# Mutating a minibinder against a class II aldolase/adducin N-terminal domain protein

An arginine projects from a helix of the target, a class II aldolase/adducin N-terminal domain-containing protein from Pseudomonadota, beside a largely hydrophobic surface. A 71-residue minibinder meets this site with its helix and strands. Structures and outcomes here are computed, with each mutant judged by a predicted interface score rather than an experiment.

Target sequence: MTYESERRQVVDLCLQLSHRGFFAGTGGNIMLRIDAELVAVTPSATDYLTMQPQDVCVLRLADLSPVAGDRTPSVETGLHAQVLTRRPDVVCSIHTHQPVASALALIGRPLAVPQALHGLLGAQVPVVGYAPSGSGWLARKLARTLRPDLNAYLMRNHGILCCGRGVREAMSAVSALEQIAREQLLNGIRARAIANPPGREGLTQLAQSLSSEQSV

Starting binder: MLSEDEKVVDTASAYIYDEESDDGELVEVVAYLTKDGRVVAYRRDEDGNEKPLFGKLAYLSADAILVFSNN

Here is the predicted structure of the unmutated complex.
């Protein structure tokens, strides 16, 4: 099988993200740089829990023409192609529907980055404006928002995108983004409990439930 | 779904783009907190009718709507 190592990396990442609940069914997708010309990308309409390396598509980055694999690439391939084209340093681009960060994306609320995480994520997590999923408009809006020092993006109504100069860095960015979003949610619940005496008992229970949930 | 006997103690709403609309229209989503810590969210139409969330909105965290929305 051609490009077996890279295609297995994509499968392994999809398994990890699926087990963490960051891919709702077939939601979410990944592009991995093979070299200057070629990329590996998740296929469309595929159960990631049973996906095999041969199901992963290999495309030319410049025009997204197929090189290997007989499955249709993700309908969001163009989104990742913008990232890898504009950021030659990026090796891995990950789009997820992770629970809390995607809710921030849905509302269109920007997320502050603690200084300890500026090296991983950049100083901010911008919000990419709304466009229908898989449209050329979303890819264009993302392209306008991309910055060389920013590795995490909220896509309004759609989820998130993280990127990294390696698989580990991209996965670390995905995890850190969700952790920051959960911390912001918990802090907001606690602040709301102080400001709302009638809701305080319910909000305290909500905060306790969220604090006890296993991180994914 | 809220039952008739559940006491609502907090609420918030957000205006969210409707994925089902070609125009990208905003729709109101409202979250309610019950006394026992349950959070339930609905979409609200222009007439004030509240309906269950569906499609991509059904996976939305009602907790996040309650907390991250301004009200």
């Amino acid at each position: 099988m051609t490009y077996e190592s890279e295609r297995r990396q994509v499968v392994d990442l999809c398994l990890q993200l699926s087990h963490r609940g960051f891919f709702a069914g077939t939601g979410g997708n990944i592009m991995l740089r093979i070299d200057a010309e070629l990329v590996a990308v998740t296929p469309s309409a595929t159960d990631y829990l049973t996906m095999q390396p041969q199901d992963v598509c290999v495309l030319r980055l410049a025009d997204l023409s197929p090189v290997a694999g007989d499955r249709t690439p993700s309908v969001e391939t163009g989104l990742h192609a913008q990232v890898l084209t504009r950021r030659p340093d990026v090796v891995c681009s990950i789009h997820t529907h992770q629970p809390v960060a995607s809710a921030l994306a849905l509302i269109g609320r920007p997320l502050a980055v603690p200084q300890a995480l500026h090296g991983l994520l950049g100083a901010q997590v911008p919000v990419v404006g709304y466009a229908p999923s898989g449209s050329g408009w979303l890819a264009r809006k993302l392209a306008r928002t991309l910055r060389p020092d920013l590795n995490a993006y909220l896509m309004r109504n759609h989820g998130i995108l993280c990127c990294g100069r390696g698989v580990r860095e991209a996965m670390s960015a995905v995890s850190a983004l969700e952790q920051i979003a959960r911390e912001q949610l918990l802090n907001g619940i606690r602040a709301r409990a102080i400001a709302n005496p009638p809701g305080r008992e319910g909000l305290t229970q909500l905060a306790q439930s969220l604090s006890s949930e296993q991180s994914v | 779904m809220l039952s008739e006997d559940e006491k609502v103690v907090d609420t918030a709403s957000a205006y969210i783009y409707d994925e089902e609309s070609d125009d990208g229209e905003l729709v109101e989503v409202v979250a309610y907190l019950t006394k026992d810590g349950r959070v339930v969210a609905y979409r609200r139409d222009e007439d004030g009718n509240e309906k269950p969330l569906f499609g991509k909105l059904a996976y939305l965290s009602a907790d996040a709507i309650l907390v991250f929305s301004n009200n």

Each mutant is made from, and compared with, the best design so far, called the baseline.

## F68I

The binder's helical F68 rests against target L104, Q184 and L185, with a backbone hydrogen bond to R109. With isoleucine here, the mutant is inferior by the score. I68 touches L104, I107 and R109 but loses Q184, L185 and the bond, suggesting that it cannot fill the ring's space.

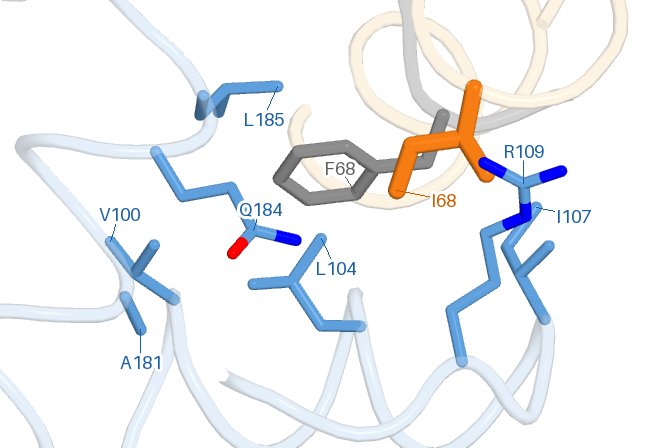
F68I near target L104, I107, R109 and L185, with the old side chain gray, the new one orange and target residues blue. Here and below, any dashes link polar atoms that lie close in one sampled model; the description keeps to bonds found in a majority of the models.

## K35R

Binder loop residue K35 only grazes target E201 and G202. Arginine leaves the score about level. R35 forms a backbone hydrogen bond with G202, but exchanging positive side chains at this margin apparently matters little.

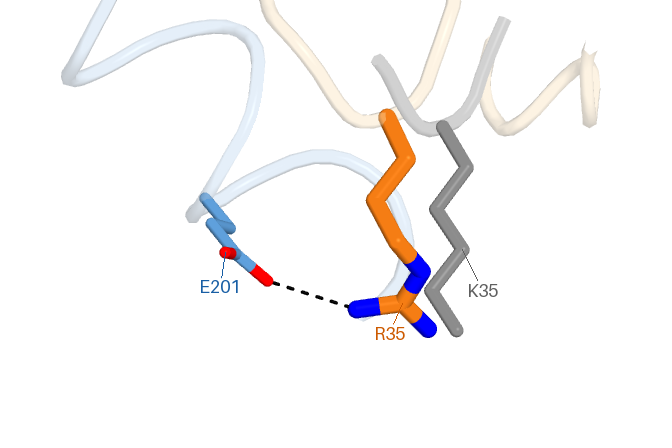
K35R beside target E201.

## L66A

In the binder helix, L66 lies against the target arginine, R192, and hydrogen-bonds to it through the backbone. The alanine mutant is far inferior by the score. That bond survives, but the packing disappears, as does binder K56's bond to target S133. Hydrophobic bulk seems necessary here.

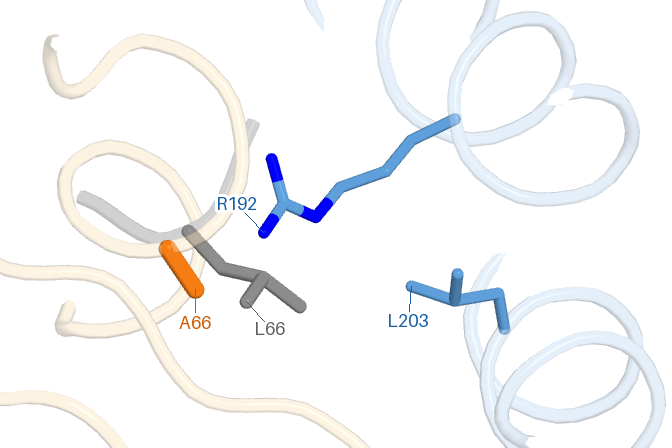
L66A with target R192 and L203.

## V67M

The neighbouring V67 contacts target L185, G188 and I189. By the score, methionine is inferior. It keeps these partners and adds R192, so lost contacts are no explanation; a long side chain may fit poorly against the helix at G188.

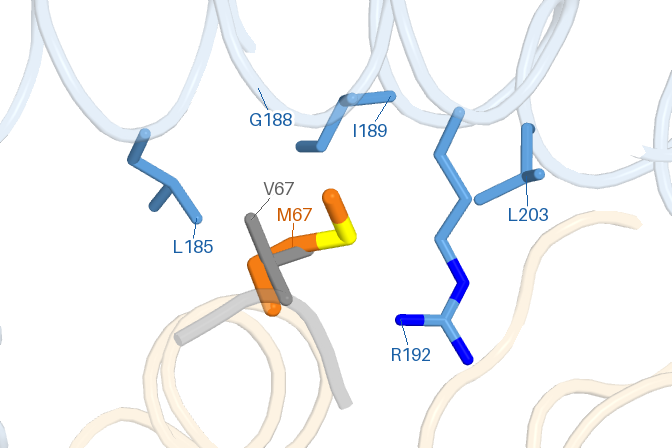
V67M among target L185, G188, I189 and R192.

## D10L

D10, on the binder's first strand, forms a salt bridge with target R192 and a hydrogen bond with N196. Leucine proves far inferior by the score, and the binder can no longer be placed reliably. The carboxylate probably anchors the strand through interactions that leucine cannot make.

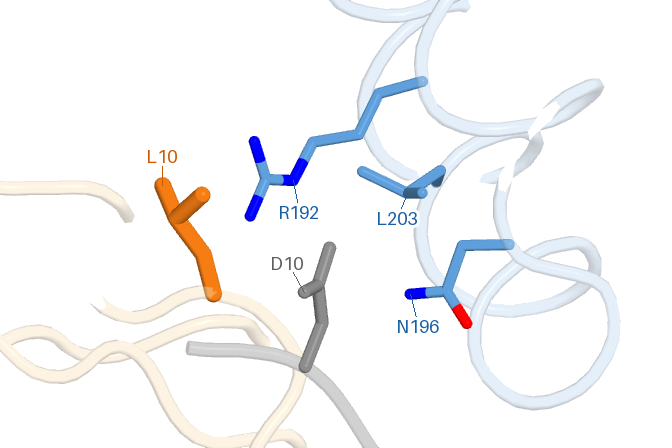
D10L laid onto the earlier design's pose, with target R192, N196 and L203.

## S69F

Just past the binder helix, S69 scarcely reaches target I107 and R109. The phenylalanine mutant is superior by the score and becomes the baseline. F69 settles against L106 and I107, and covering this hydrophobic patch plausibly outweighs the loss of binder K56's bond to S133 and L60's contact with L106.

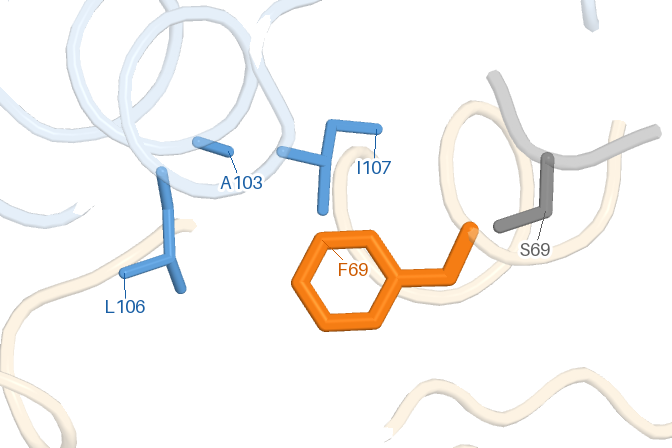
S69F with target A103, L106 and I107.

## D63L

The binder helix holds the charged D63 against target L185 and L206. Leucine is superior by the score and is carried forward. The pose shifts: L63 meets L185 and I189, while binder K56, L57 and E19 gain contacts with P99, S102 and N157, respectively. Removing a carboxylate from nonpolar surroundings is the likely benefit, though the shift may contribute.

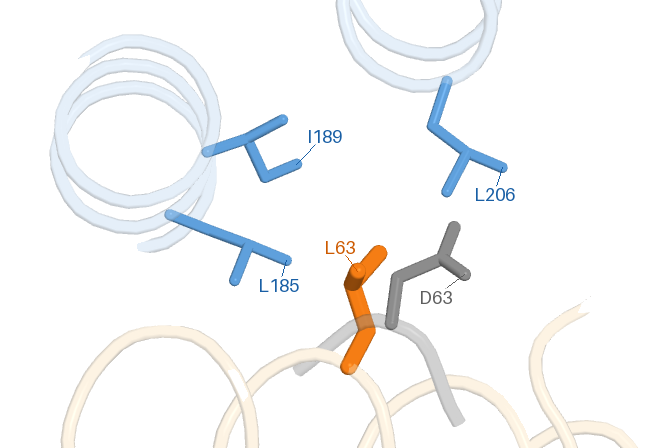
D63L with target L185, I189 and L206, the old binder laid onto the new pose.

## L57N/F69K

Binder L57, in the helix, covers target S102, A103 and L106, while F69 now touches I107 and bonds to R192 through its backbone. The double mutant is inferior by the score. N57 has no stable partner, and K69 keeps only the backbone bond. Both mutations remove hydrophobic contact, so either could be responsible.

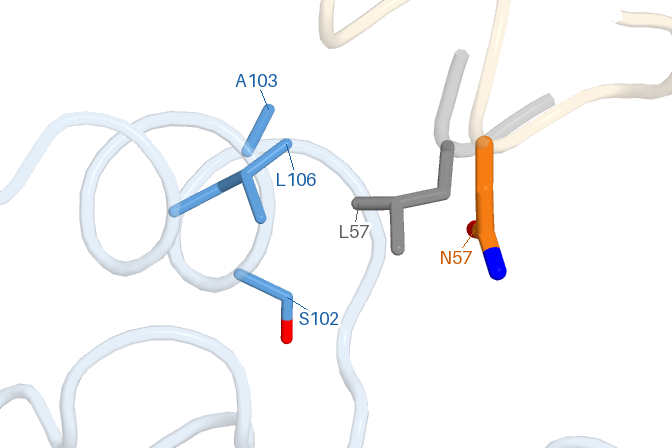
L57N with target S102, A103 and L106.

## S61L/V67A

In the binder helix, S61 brushes target A103, L106 and I107, and V67 sits against G188 and I189. This pair is superior by the score, giving a new baseline. L61 engages L106, A67 retains valine's partners, and binder L63 gains L206. Added hydrophobic surface at 61, a closer fit at 67, or both could account for the gain.

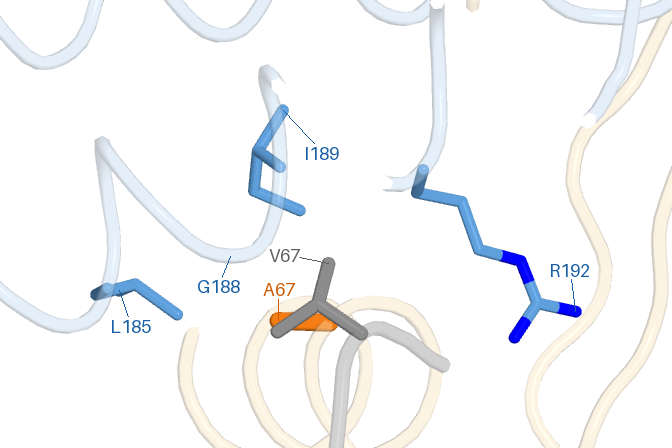
V67A among target L185, G188, I189 and R192.

## L66I

At this stage, binder L66 engages target R192 through its backbone hydrogen bond. Isoleucine is comparable by the score and is not adopted. The bond persists, although binder V39 loses L206. Given the alanine result, side-chain bulk appears to matter more than branching.

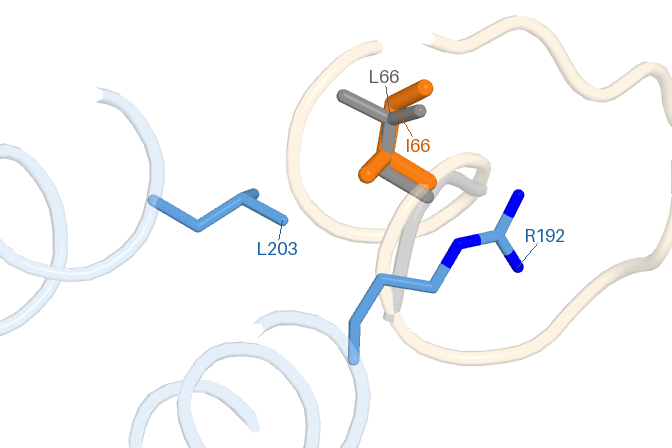
L66I with target R192 and L203.

## D18E/F68K

Binder loop residue D18 lies at the fringe of target Y130, and F68 contacts L104, R109 and L185. Together the mutations are inferior by the score. E18 stays peripheral, whereas K68 gives up L104 and L185 for I107 and brings a positive charge close to R109. Repulsion and lost packing are plausible causes, though this mutant alone cannot separate the mutations.

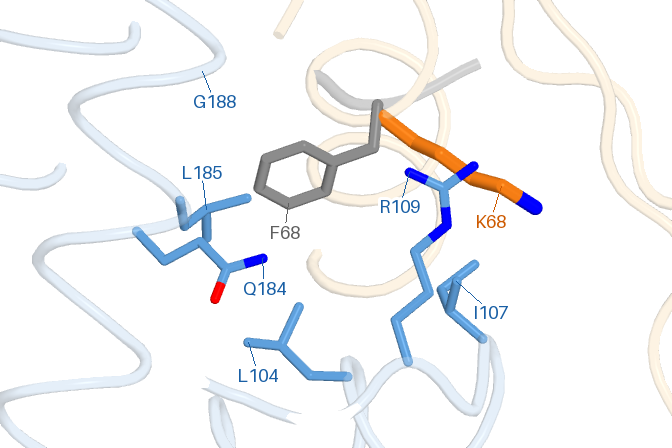
F68K with target L104, I107, R109 and L185.

## I16V

On the binder's first strand, I16 leans against target L106 and I107. Shortening it to valine makes little difference to the score. V16 only skims these residues, perhaps tolerably because binder L57, L61 and F69 also cover the patch.

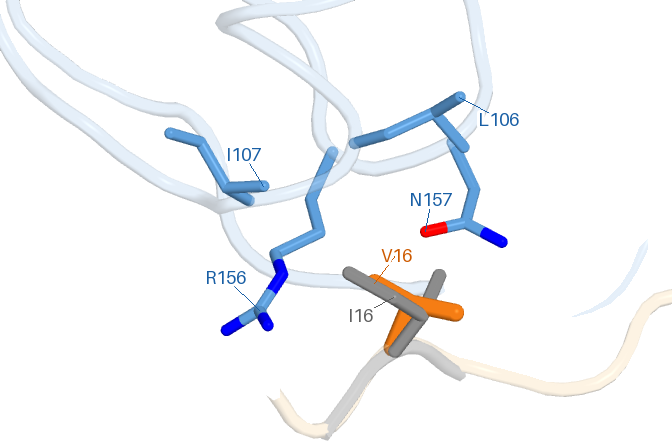
I16V near target L106, I107, R156 and N157.

## Y15F

Y15, on the same strand, makes a backbone hydrogen bond to target R156. The phenylalanine mutant scores much like the baseline. F15 retains only marginal contact with R156, so neither the hydroxyl nor this bond seems essential.

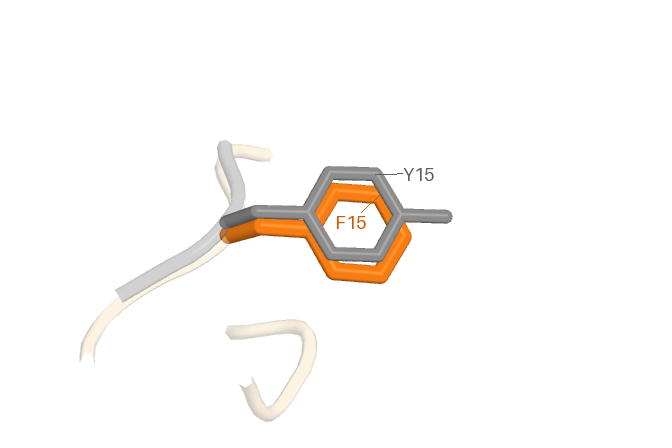
Y15F, with no target residue close enough to be drawn.

## A12M

Binder A12, also on this strand, is just within reach of target R192. With methionine, the score is essentially unchanged. M12 lies along R192 and binder L63 trades I189 for L210, among other rearrangements, but the extra contact brings no evident advantage.

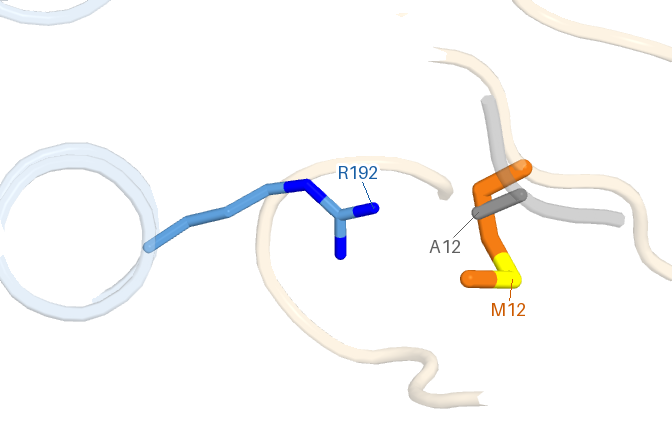
A12M beside target R192.

## L66K/F68L

Binder L66 supplies its backbone bond to target R192, and F68 its contacts with L104, R109 and L185. The combination is far inferior by the score. K66 loses the bond and sets like charge beside R192, L68 contacts only I107, and binder I16 and L57 lose some packing. Repulsion and the missing ring may both contribute.

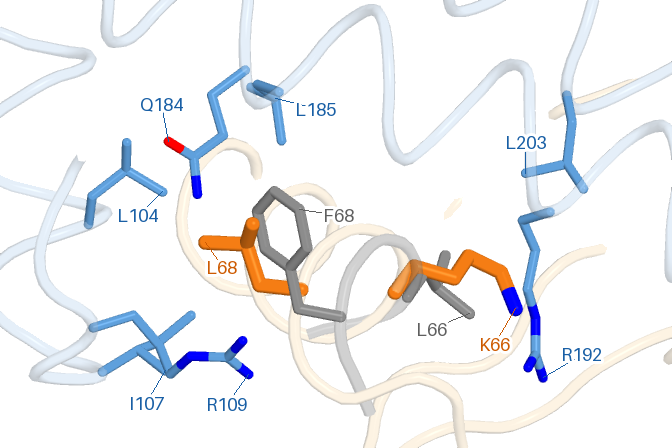
L66K/F68L with target L104, I107, R109, L185 and R192.

## D18E

Here binder D18, at the edge of target Y130, is mutated alone. The result is on a par with the baseline. E18 remains marginal, while binder E20 and S21 gain hydrogen bonds and E19 loses one. This points to F68K as the cause of the D18E/F68K decline.

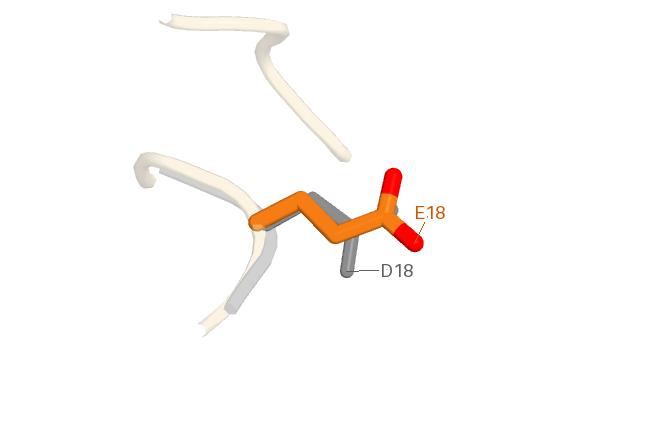
D18E, with no target residue near enough to be drawn.

## G37A

G37, on the binder's third strand, lightly touches target G202 and L206. By the score, alanine is roughly equivalent. A37 meets G202 and Q205, suggesting room for a methyl group but little reward for it.

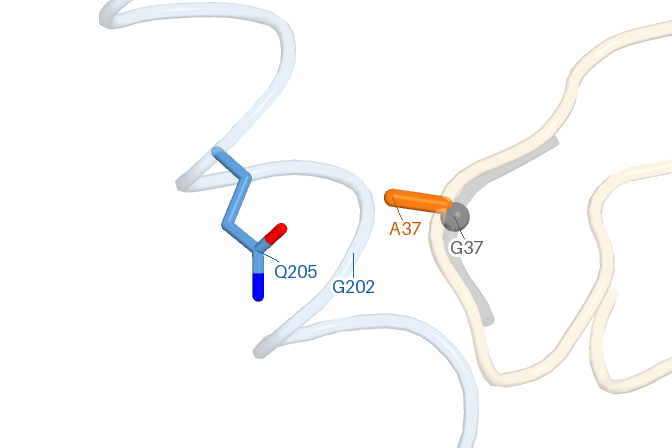
G37A with target G202 and Q205.

## Y17N

On the binder's first strand, Y17 rests against target Y130 and R156 and bonds to N157 through its backbone. Asparagine leaves the score about where it was. N17 keeps Y130 and the backbone bond and hydrogen-bonds to R156, which may offset losing the ring and the bonds made by binder Y15 and E19.

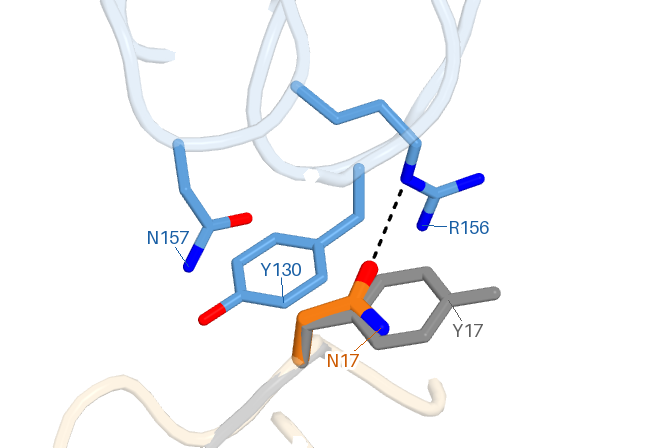
Y17N with target Y130, R156 and N157.

## The resulting design

The best design carries S61L/D63L/V67A/S69F. It is far superior to the start by the score, and its interface is predicted with confidence.

Final binder: MLSEDEKVVDTASAYIYDEESDDGELVEVVAYLTKDGRVVAYRRDEDGNEKPLFGKLAYLLALAILAFFNN

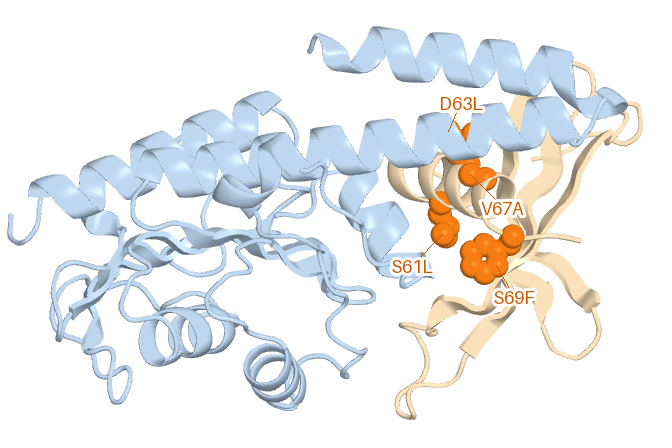
The final complex, with the target pale blue, the binder pale orange and side chains that differ from the start as orange spheres.

## What the target asks of a binder

The predictions favor a polar anchor beside a hydrophobic helix face. Binder D10 supplies the anchor, pairing with target R192 and N196, while the backbones of T11, L66 and F69 also bond to R192.

On the binder helix, they favor leucine at 63 against target L185, I189 and L206, leucine or isoleucine at 66, and phenylalanine at 68 against L104 and L185. Phenylalanine at 69 suits target I107. Leucines at binder 57 and 61, both against L106, and alanine at 67, facing G188, belong to the best design, although their individual contributions were not isolated. The substitutions tried at binder 12, 15 to 18, 35 and 37 make little difference on their own.

The predictions argue against replacing the acid at binder 10 with a hydrophobic residue, trimming 66 to alanine, lengthening 67 or removing the ring at 68. They also disfavor polar side chains on the hydrophobic face and, judging from the double mutants, lysine next to target R109 or R192.